User: A lone tryptophan sits in the mostly helical site on this target, a DUF1311 domain-containing protein from Gammaproteobacteria. What does a 93-residue minibinder need there?

Target: MQEQYQQRQADAARAEAERVGNSGPLYDHYEGCLNQSWERALEGGADALGAYQIGVQHCHYELELLCDYYGVSSCYQDAEASNRVLFRLLRENYAGKLVF

Starting binder: HLTPEEKRQKELSKSFHRKVRRLLSWYYLKVLEYVKTGKAEKIREASKELIKRLKELVKEVKKDGFKISKKVVETLFEGAEDFIEEVIERRLN

Predicted complex (target, then binder):
């Protein structure tokens, strides 16, 4: 049920991106997925590394849709590099008791 | 058992992380667009703009009452510079 709802939301984002002619809806969907996934994992007791890994895995399909839109071979590598910045911040804030 | 102030700081921290991610994603999407359209020379300009906007964000969140540590700020900019370097190096001949 939750997986079917996520699939419908991702499909809707792809359709909207095609209607407007840009990646905005796909990007917004991926960003929302990461925010929700990381926040839920941290609230559920995961440490920073665990929350990061859960979010990256949970939101992989959303990233695939975004990267398919661009068709640039480095899309996944650049996303990974960007996510590493966020991981470093999660780790630093978690050590200071300020969490995502 | 978090105090009310600790809860407020957590919400400000969540907001900060979302805003950082939006800026990083803006930069990431600009890079992809420039590569796709053959305008990779504009990546350095976008990189400078990312650093500028991150500085503005740090000032903004401090005004909002987020007690951001010097170490978190250092981690942000070190990470952003590393990200920029990876992007630029990937496009070198």
């Amino acid at each position: 049920m939750q997986e079917q709802y996520q699939q419908r939301q991702a499909d809707a984002a792809r359709a909207e991106a095609e209607r407007v002619g840009n990646s905005g809806p796909l990007y917004d969907h991926y960003e929302g997925c990461l925010n929700q996934s990381w926040e839920r994992a941290l609230e559920g007791g995961a440490d920073a590394l665990g929350a990061y890994q859960i979010g990256v895995q949970h939101c992989h399909y959303e990233l695939e849709l975004l990267c398919d839109y661009y068709g640039v071979s480095s899309c996944y590598q650049d996303a990974e590099a960007s996510n590493r910045v966020l991981f470093r911040l999660l780790r630093e804030n978690y050590a200071g008791k300020l969490v995502f | 058992h978090l105090t009310p102030e600790e809860k407020r700081q957590k919400e400000l921290s969540k907001s900060f992380h979302r805003k950082v991610r939006r800026l990083l994603s803006w930069y990431y999407l600009k890079v992809l667009e420039y590569v796709k359209t053959g305008k990779a020379e504009k990546i350095r300009e976008a990189s400078k703009e990312l650093i500028k906007r991150l500085k503005e964000l740090v000032k903004e969140v401090k005004k909002d009452g987020f007690k951001i540590s010097k170490k978190v700020v250092e981690t942000l900019f070190e990470g952003a510079e590393d990200f920029i370097e990876e992007v630029i190096e990937r496009r070198l001949n």

Reply: At the start, binder helices 1 and 3 form the interface, with R21 against that tryptophan, target W38. All structures and binding effects here are computed, and none has been tested experimentally. Each mutant is built on and compared with the reference, the best design so far, and only gains carry forward.

User: What does R91N do in binder helix 3?

Reply: It gives a predicted gain and becomes the reference. Arginine hydrogen-bonds to target S74 and forms a salt bridge with D78, while asparagine hydrogen-bonds to both. The shorter side chain may let the helix settle closer, since binder R90 now also meets target S74.

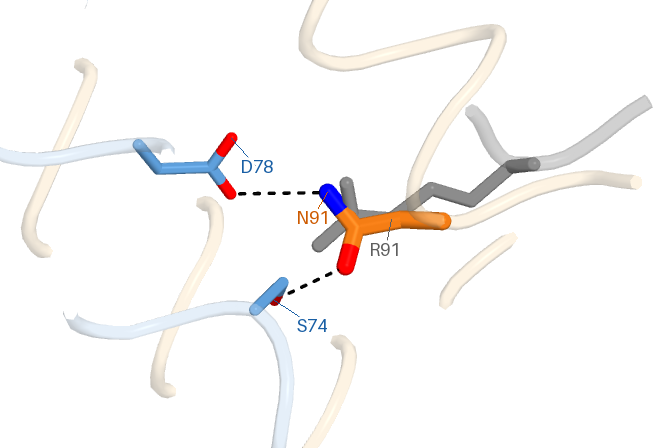
R91N beside target S74 and D78, with the old side chain gray, the new one orange and target residues blue. Throughout, dashed lines are the polar contacts of just the one model drawn; the text follows the consensus of the predictions, so the two can differ.

User: And K14A, in helix 1?

Reply: It is predicted to be harmless. Lysine rests against target V99 and alanine only grazes F100, so that packing seems dispensable.

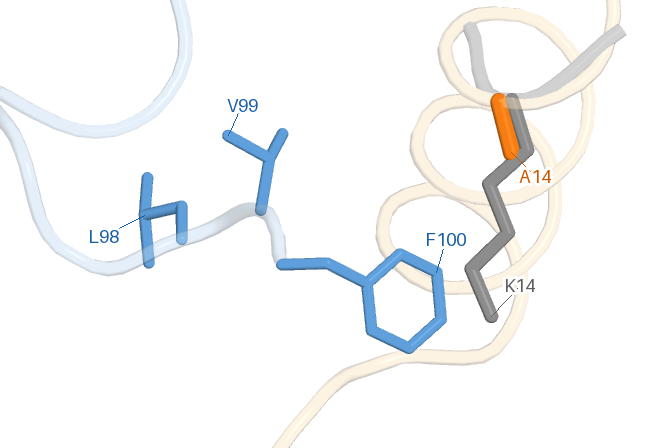
K14A near target L98, V99 and F100.

User: What about F83L, in helix 3?

Reply: Predicted binding holds steady. Both side chains cover target A81, S82 and V85, suggesting that this patch needs no aromatic ring.

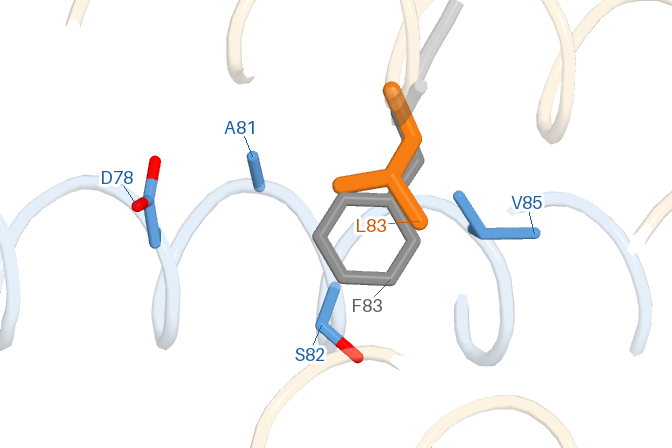
F83L with target D78, A81, S82 and V85.

User: How does K71G fare, in the same helix?

Reply: The prediction hardly moves. Lysine lies against target E92, which glycine scarcely reaches, and binder S13 loses its hydrogen bond to target N93 at no evident cost.

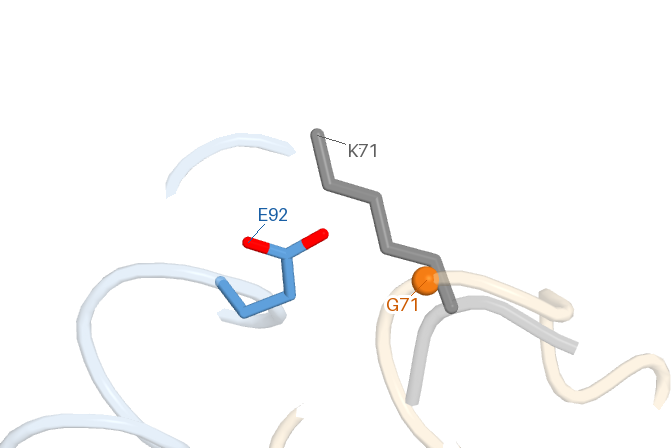
K71G beside target E92.

User: And R90P, near that helix's end?

Reply: This is a large predicted loss. Arginine contacts target S74, hydrogen-bonds to Q77 and pairs with D78, whereas the mutant cannot be placed reliably on the target. Proline removes the charge and may also distort the helix.

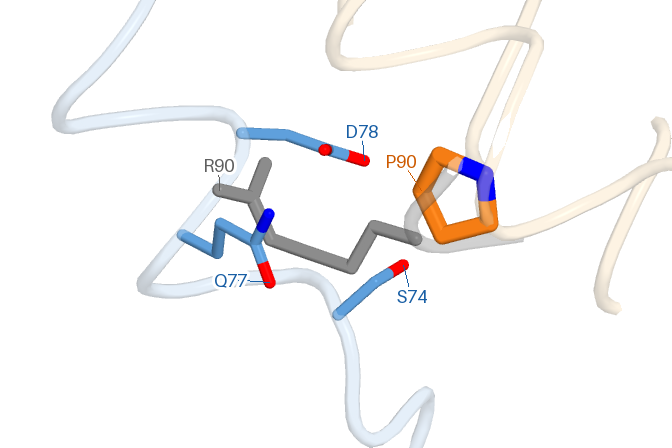
R90P with target S74, Q77 and D78.

User: What comes of D82N, also in helix 3?

Reply: It is neutral in the predictions. A salt bridge to target R88 fades to a glancing contact, while binder V20 and R21 gain packing on target L86 and L34, respectively, which may compensate.

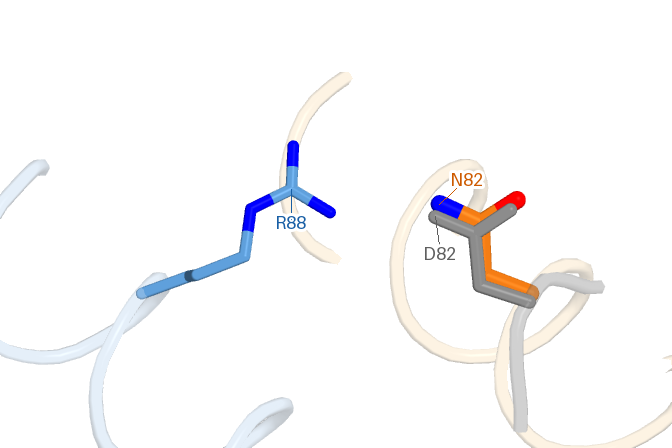
D82N beside target R88.

User: Suppose K10W and Y28M in helix 1 come with E86V in helix 3?

Reply: The mutant is a better predicted binder, and all three mutations enter the reference. Where lysine has no stable partner, W10 nestles among target L42, Y94, L98 and F100 and hydrogen-bonds to E43. M28 keeps tyrosine's packing on target D78 and A79 but loses Y27 and a hydrogen bond to the C75 backbone. V86 gives up a salt bridge to target R84. This mutant alone cannot apportion the credit.

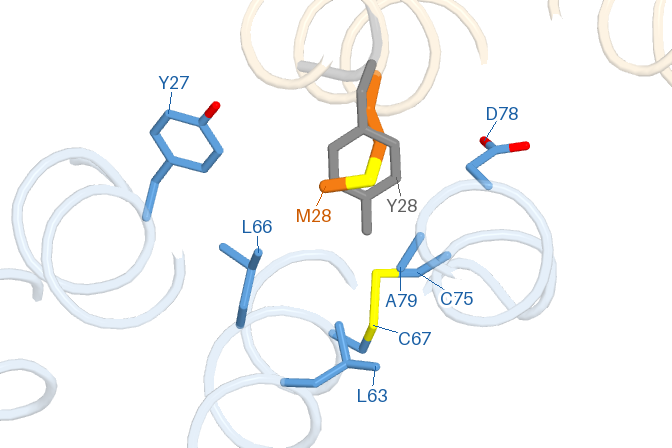
Y28M among target Y27, L66, C75, D78 and A79.

User: What if M28Y alone restores the tyrosine?

Reply: A large predicted loss follows. Tyrosine keeps the packing on target D78 and A79 and regains the C75 bond, but binder W10 loses its bond to target E43, and binder F16 leaves target L89. Methionine therefore matters in this reference, perhaps because a flexible chain fits more easily than tyrosine's large ring.

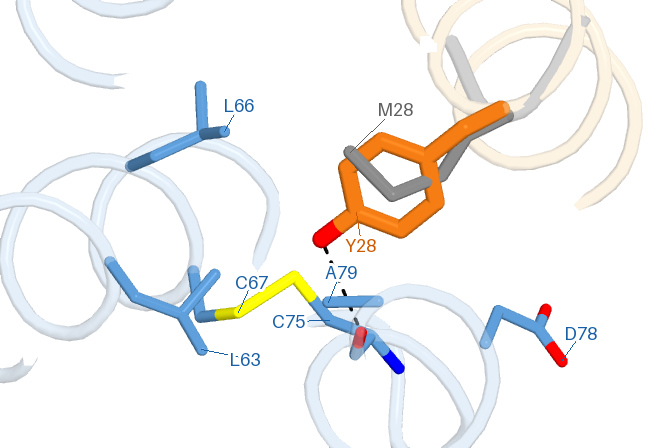
M28Y among target L66, C75, D78 and A79.

User: How about S13M and R21F in helix 1, with T75W in helix 3?

Reply: Together they are predicted to be very harmful, and no dependable bound arrangement emerges. In the reference, S13 hydrogen-bonds to target N93 and Y94, R21 to target N35 and N83, and T75 lies against target R88 and E92. Bulky hydrophobic replacements probably suit these polar partners badly, though no single mutation can be blamed.

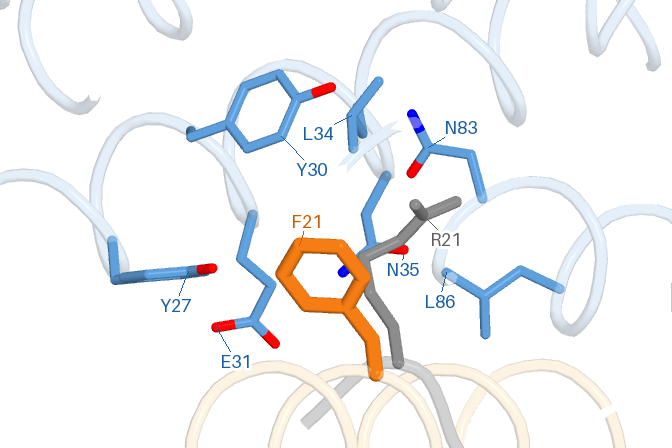
R21F among target E31, L34, N35, N83 and L86.

User: And L23V, in helix 1?

Reply: Predicted binding is about the same. Neither residue keeps a lasting contact with the target, which probably explains the indifference.

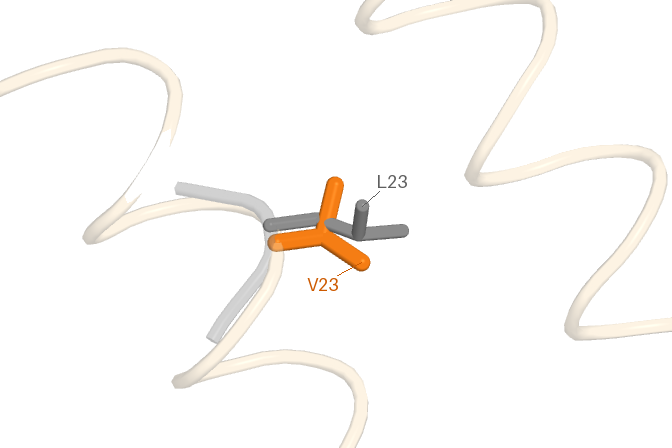
L23V, with no target residue close enough to draw.

User: What happens when V86E restores the glutamate?

Reply: There is no appreciable predicted change, so valine stays. The salt bridge to target R84 returns, while binder W10 loses its bond to target E43. E86V thus seems to contribute little to the earlier gain.

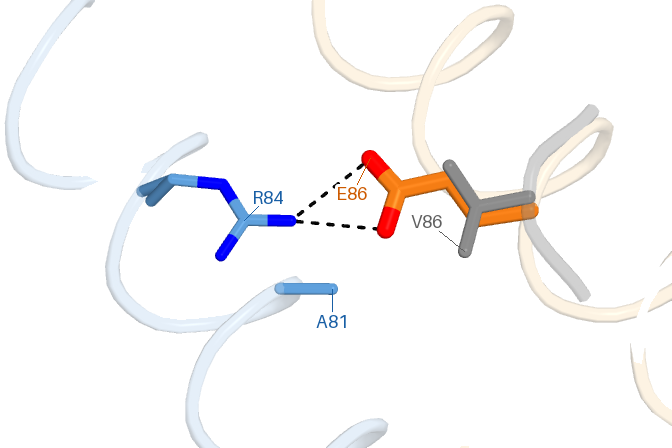
V86E near target A81 and R84.

User: What about E33Q and K36R in helix 1, plus F66V in a loop?

Reply: The trio is predicted to be harmless. Position 33 skims target Y70 either way, and position 66 loses a faint touch on N93. R36 trades lysine's packing on target V72 for Y70 and a hydrogen bond to the Y69 backbone.

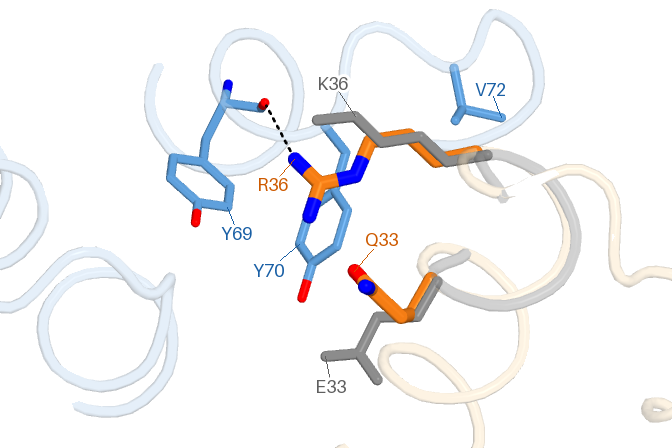
K36R and E33Q near target Y69, Y70 and V72.

User: And R21S, R22P and L24P, all in helix 1?

Reply: This is a far poorer predicted binder. S21 retains target N35 and L86 but loses E31, L34 and N83. P22 forfeits salt bridges to target D28 and E31, and P24 shifts from target V85 and L86 to S82 and V85. Two prolines probably also strain the helix, so the causes are entangled.

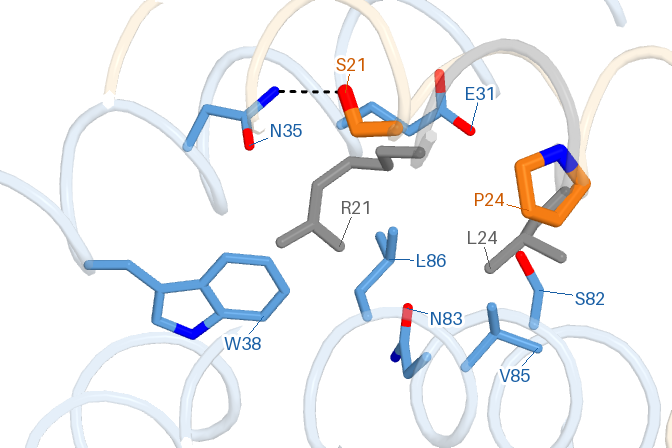
R21S and L24P with target N35, W38, S82, V85 and L86.

User: How do W10R, M28H and F66Y do together?

Reply: They come out about level in predicted binding. R10 keeps only target F100 from tryptophan's cluster. H28 retains target D78 and A79 and adds hydrogen bonds to Y27 and the C75 backbone, while Y66 turns a faint contact with target N93 into a hydrogen bond. Gains may offset losses, so W10 and M28 are not the only workable pair.

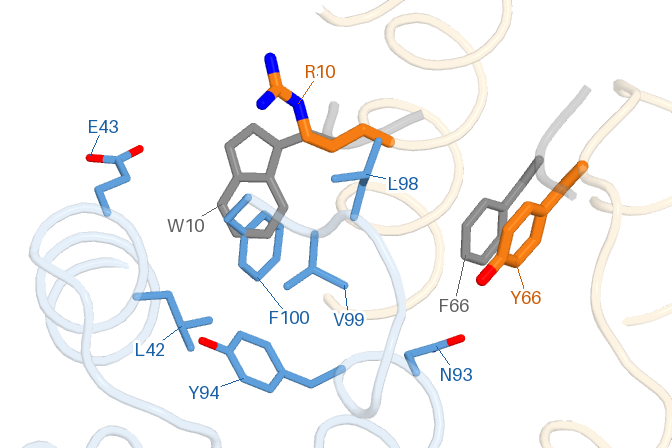
W10R and F66Y with target L42, E43, N93, Y94 and F100.

User: What does R22N do alone?

Reply: The predicted loss is large. Asparagine still touches target E31, and a backbone hydrogen bond links it to Y27, but arginine's salt bridges to D28 and E31 vanish. This acidic pair appears to want a long, positively charged partner.

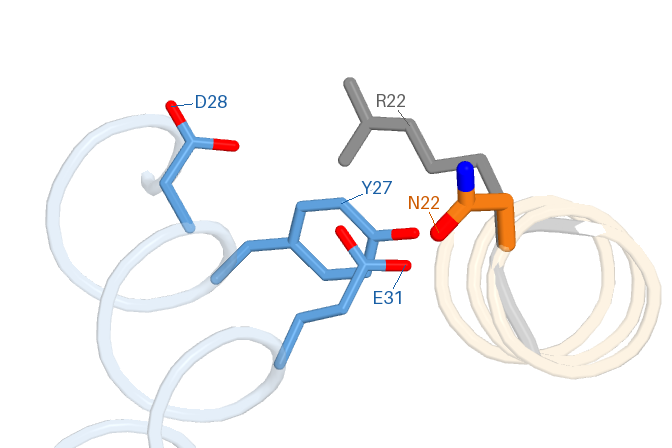
R22N beside target Y27, D28 and E31.

User: And H1I at the binder's N-terminus, with D82Q and R90H?

Reply: The combination is predicted to be harmful. I1 loses a marginal contact with target V99, while Q82 and H90 replace salt bridges with hydrogen bonds to target R88 and D78, respectively. Since D82N is tolerated, R90H is the likelier cause, though it is not isolated.

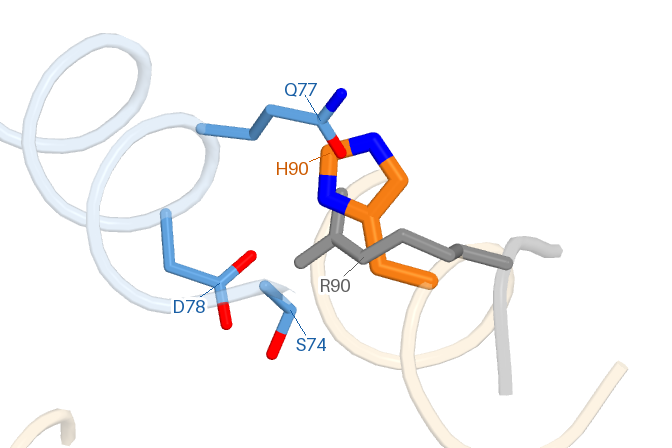
R90H with target S74, Q77 and D78.

User: What about S25G, in helix 1?

Reply: It is predicted to be helpful and joins the reference. Serine presses against target Y27, whereas glycine hardly touches it. That tyrosine now gains a backbone hydrogen bond with binder R21 and packing from binder M28, so the extra room may outweigh glycine's usual cost to a helix.

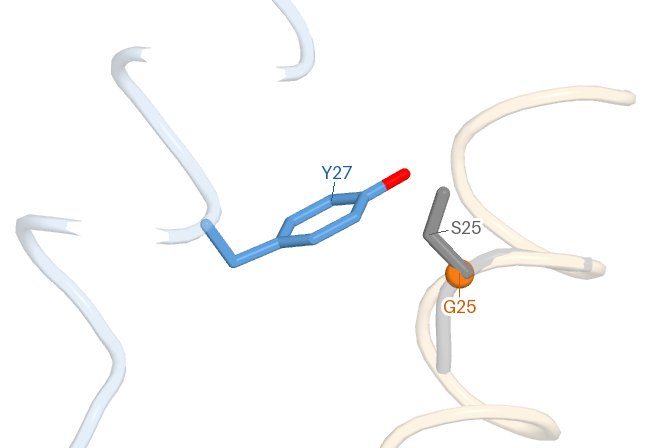
S25G beside target Y27.

User: And F83Y?

Reply: Predicted binding is essentially unchanged. Tyrosine keeps target A81, S82 and V85 but loses D78, and its hydroxyl brings no evident benefit.

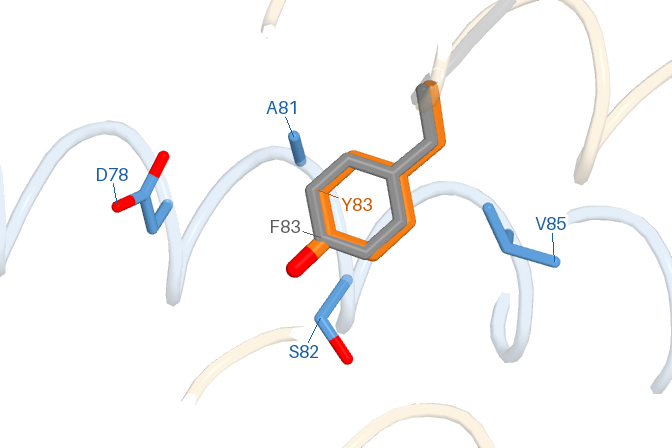
F83Y with target D78, A81, S82 and V85.

User: Which design is best overall?

Reply: The one carrying K10W, S25G, Y28M, E86V and R91N, a far better predicted binder than the start, with a confidently modeled interface.

Final binder: HLTPEEKRQWELSKSFHRKVRRLLGWYMLKVLEYVKTGKAEKIREASKELIKRLKELVKEVKKDGFKISKKVVETLFEGAEDFIEVVIERNLN

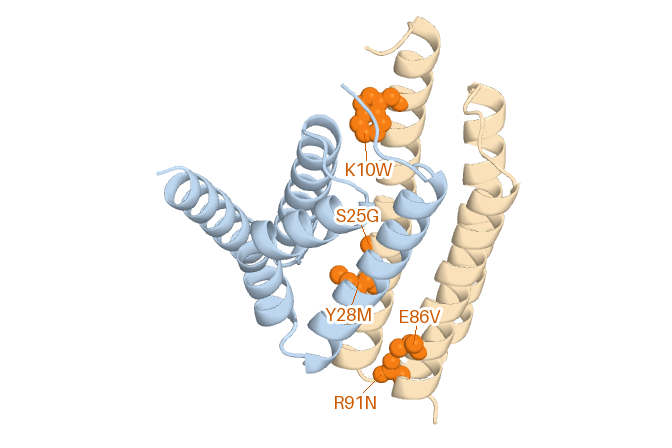
The final complex, with the target pale blue, the binder pale orange and side chains that differ from the start as orange spheres.

User: So what does this target want from a binder?

Reply: The predictions favor arginines facing its acidic patches: binder R22 at target D28 and E31 and, less certainly, binder R90 at target D78. Between them, hydrophobic binder V20, L24, L76 and F83 cover target V85, L86 and L89, with leucine or tyrosine also acceptable at 83.

They also favor glycine at binder position 25 beside target Y27, methionine over tyrosine at 28, and asparagine at 91. Binder W10 fills the cluster around target Y94, and S13 and R21 supply hydrogen bonds, though none of these three is changed alone. Salt bridges from binder positions 82 and 86 look optional. The changes to avoid are prolines in the interface helices, loss of the charge at 22, and bulky hydrophobic residues placed together at 13, 21 and 75.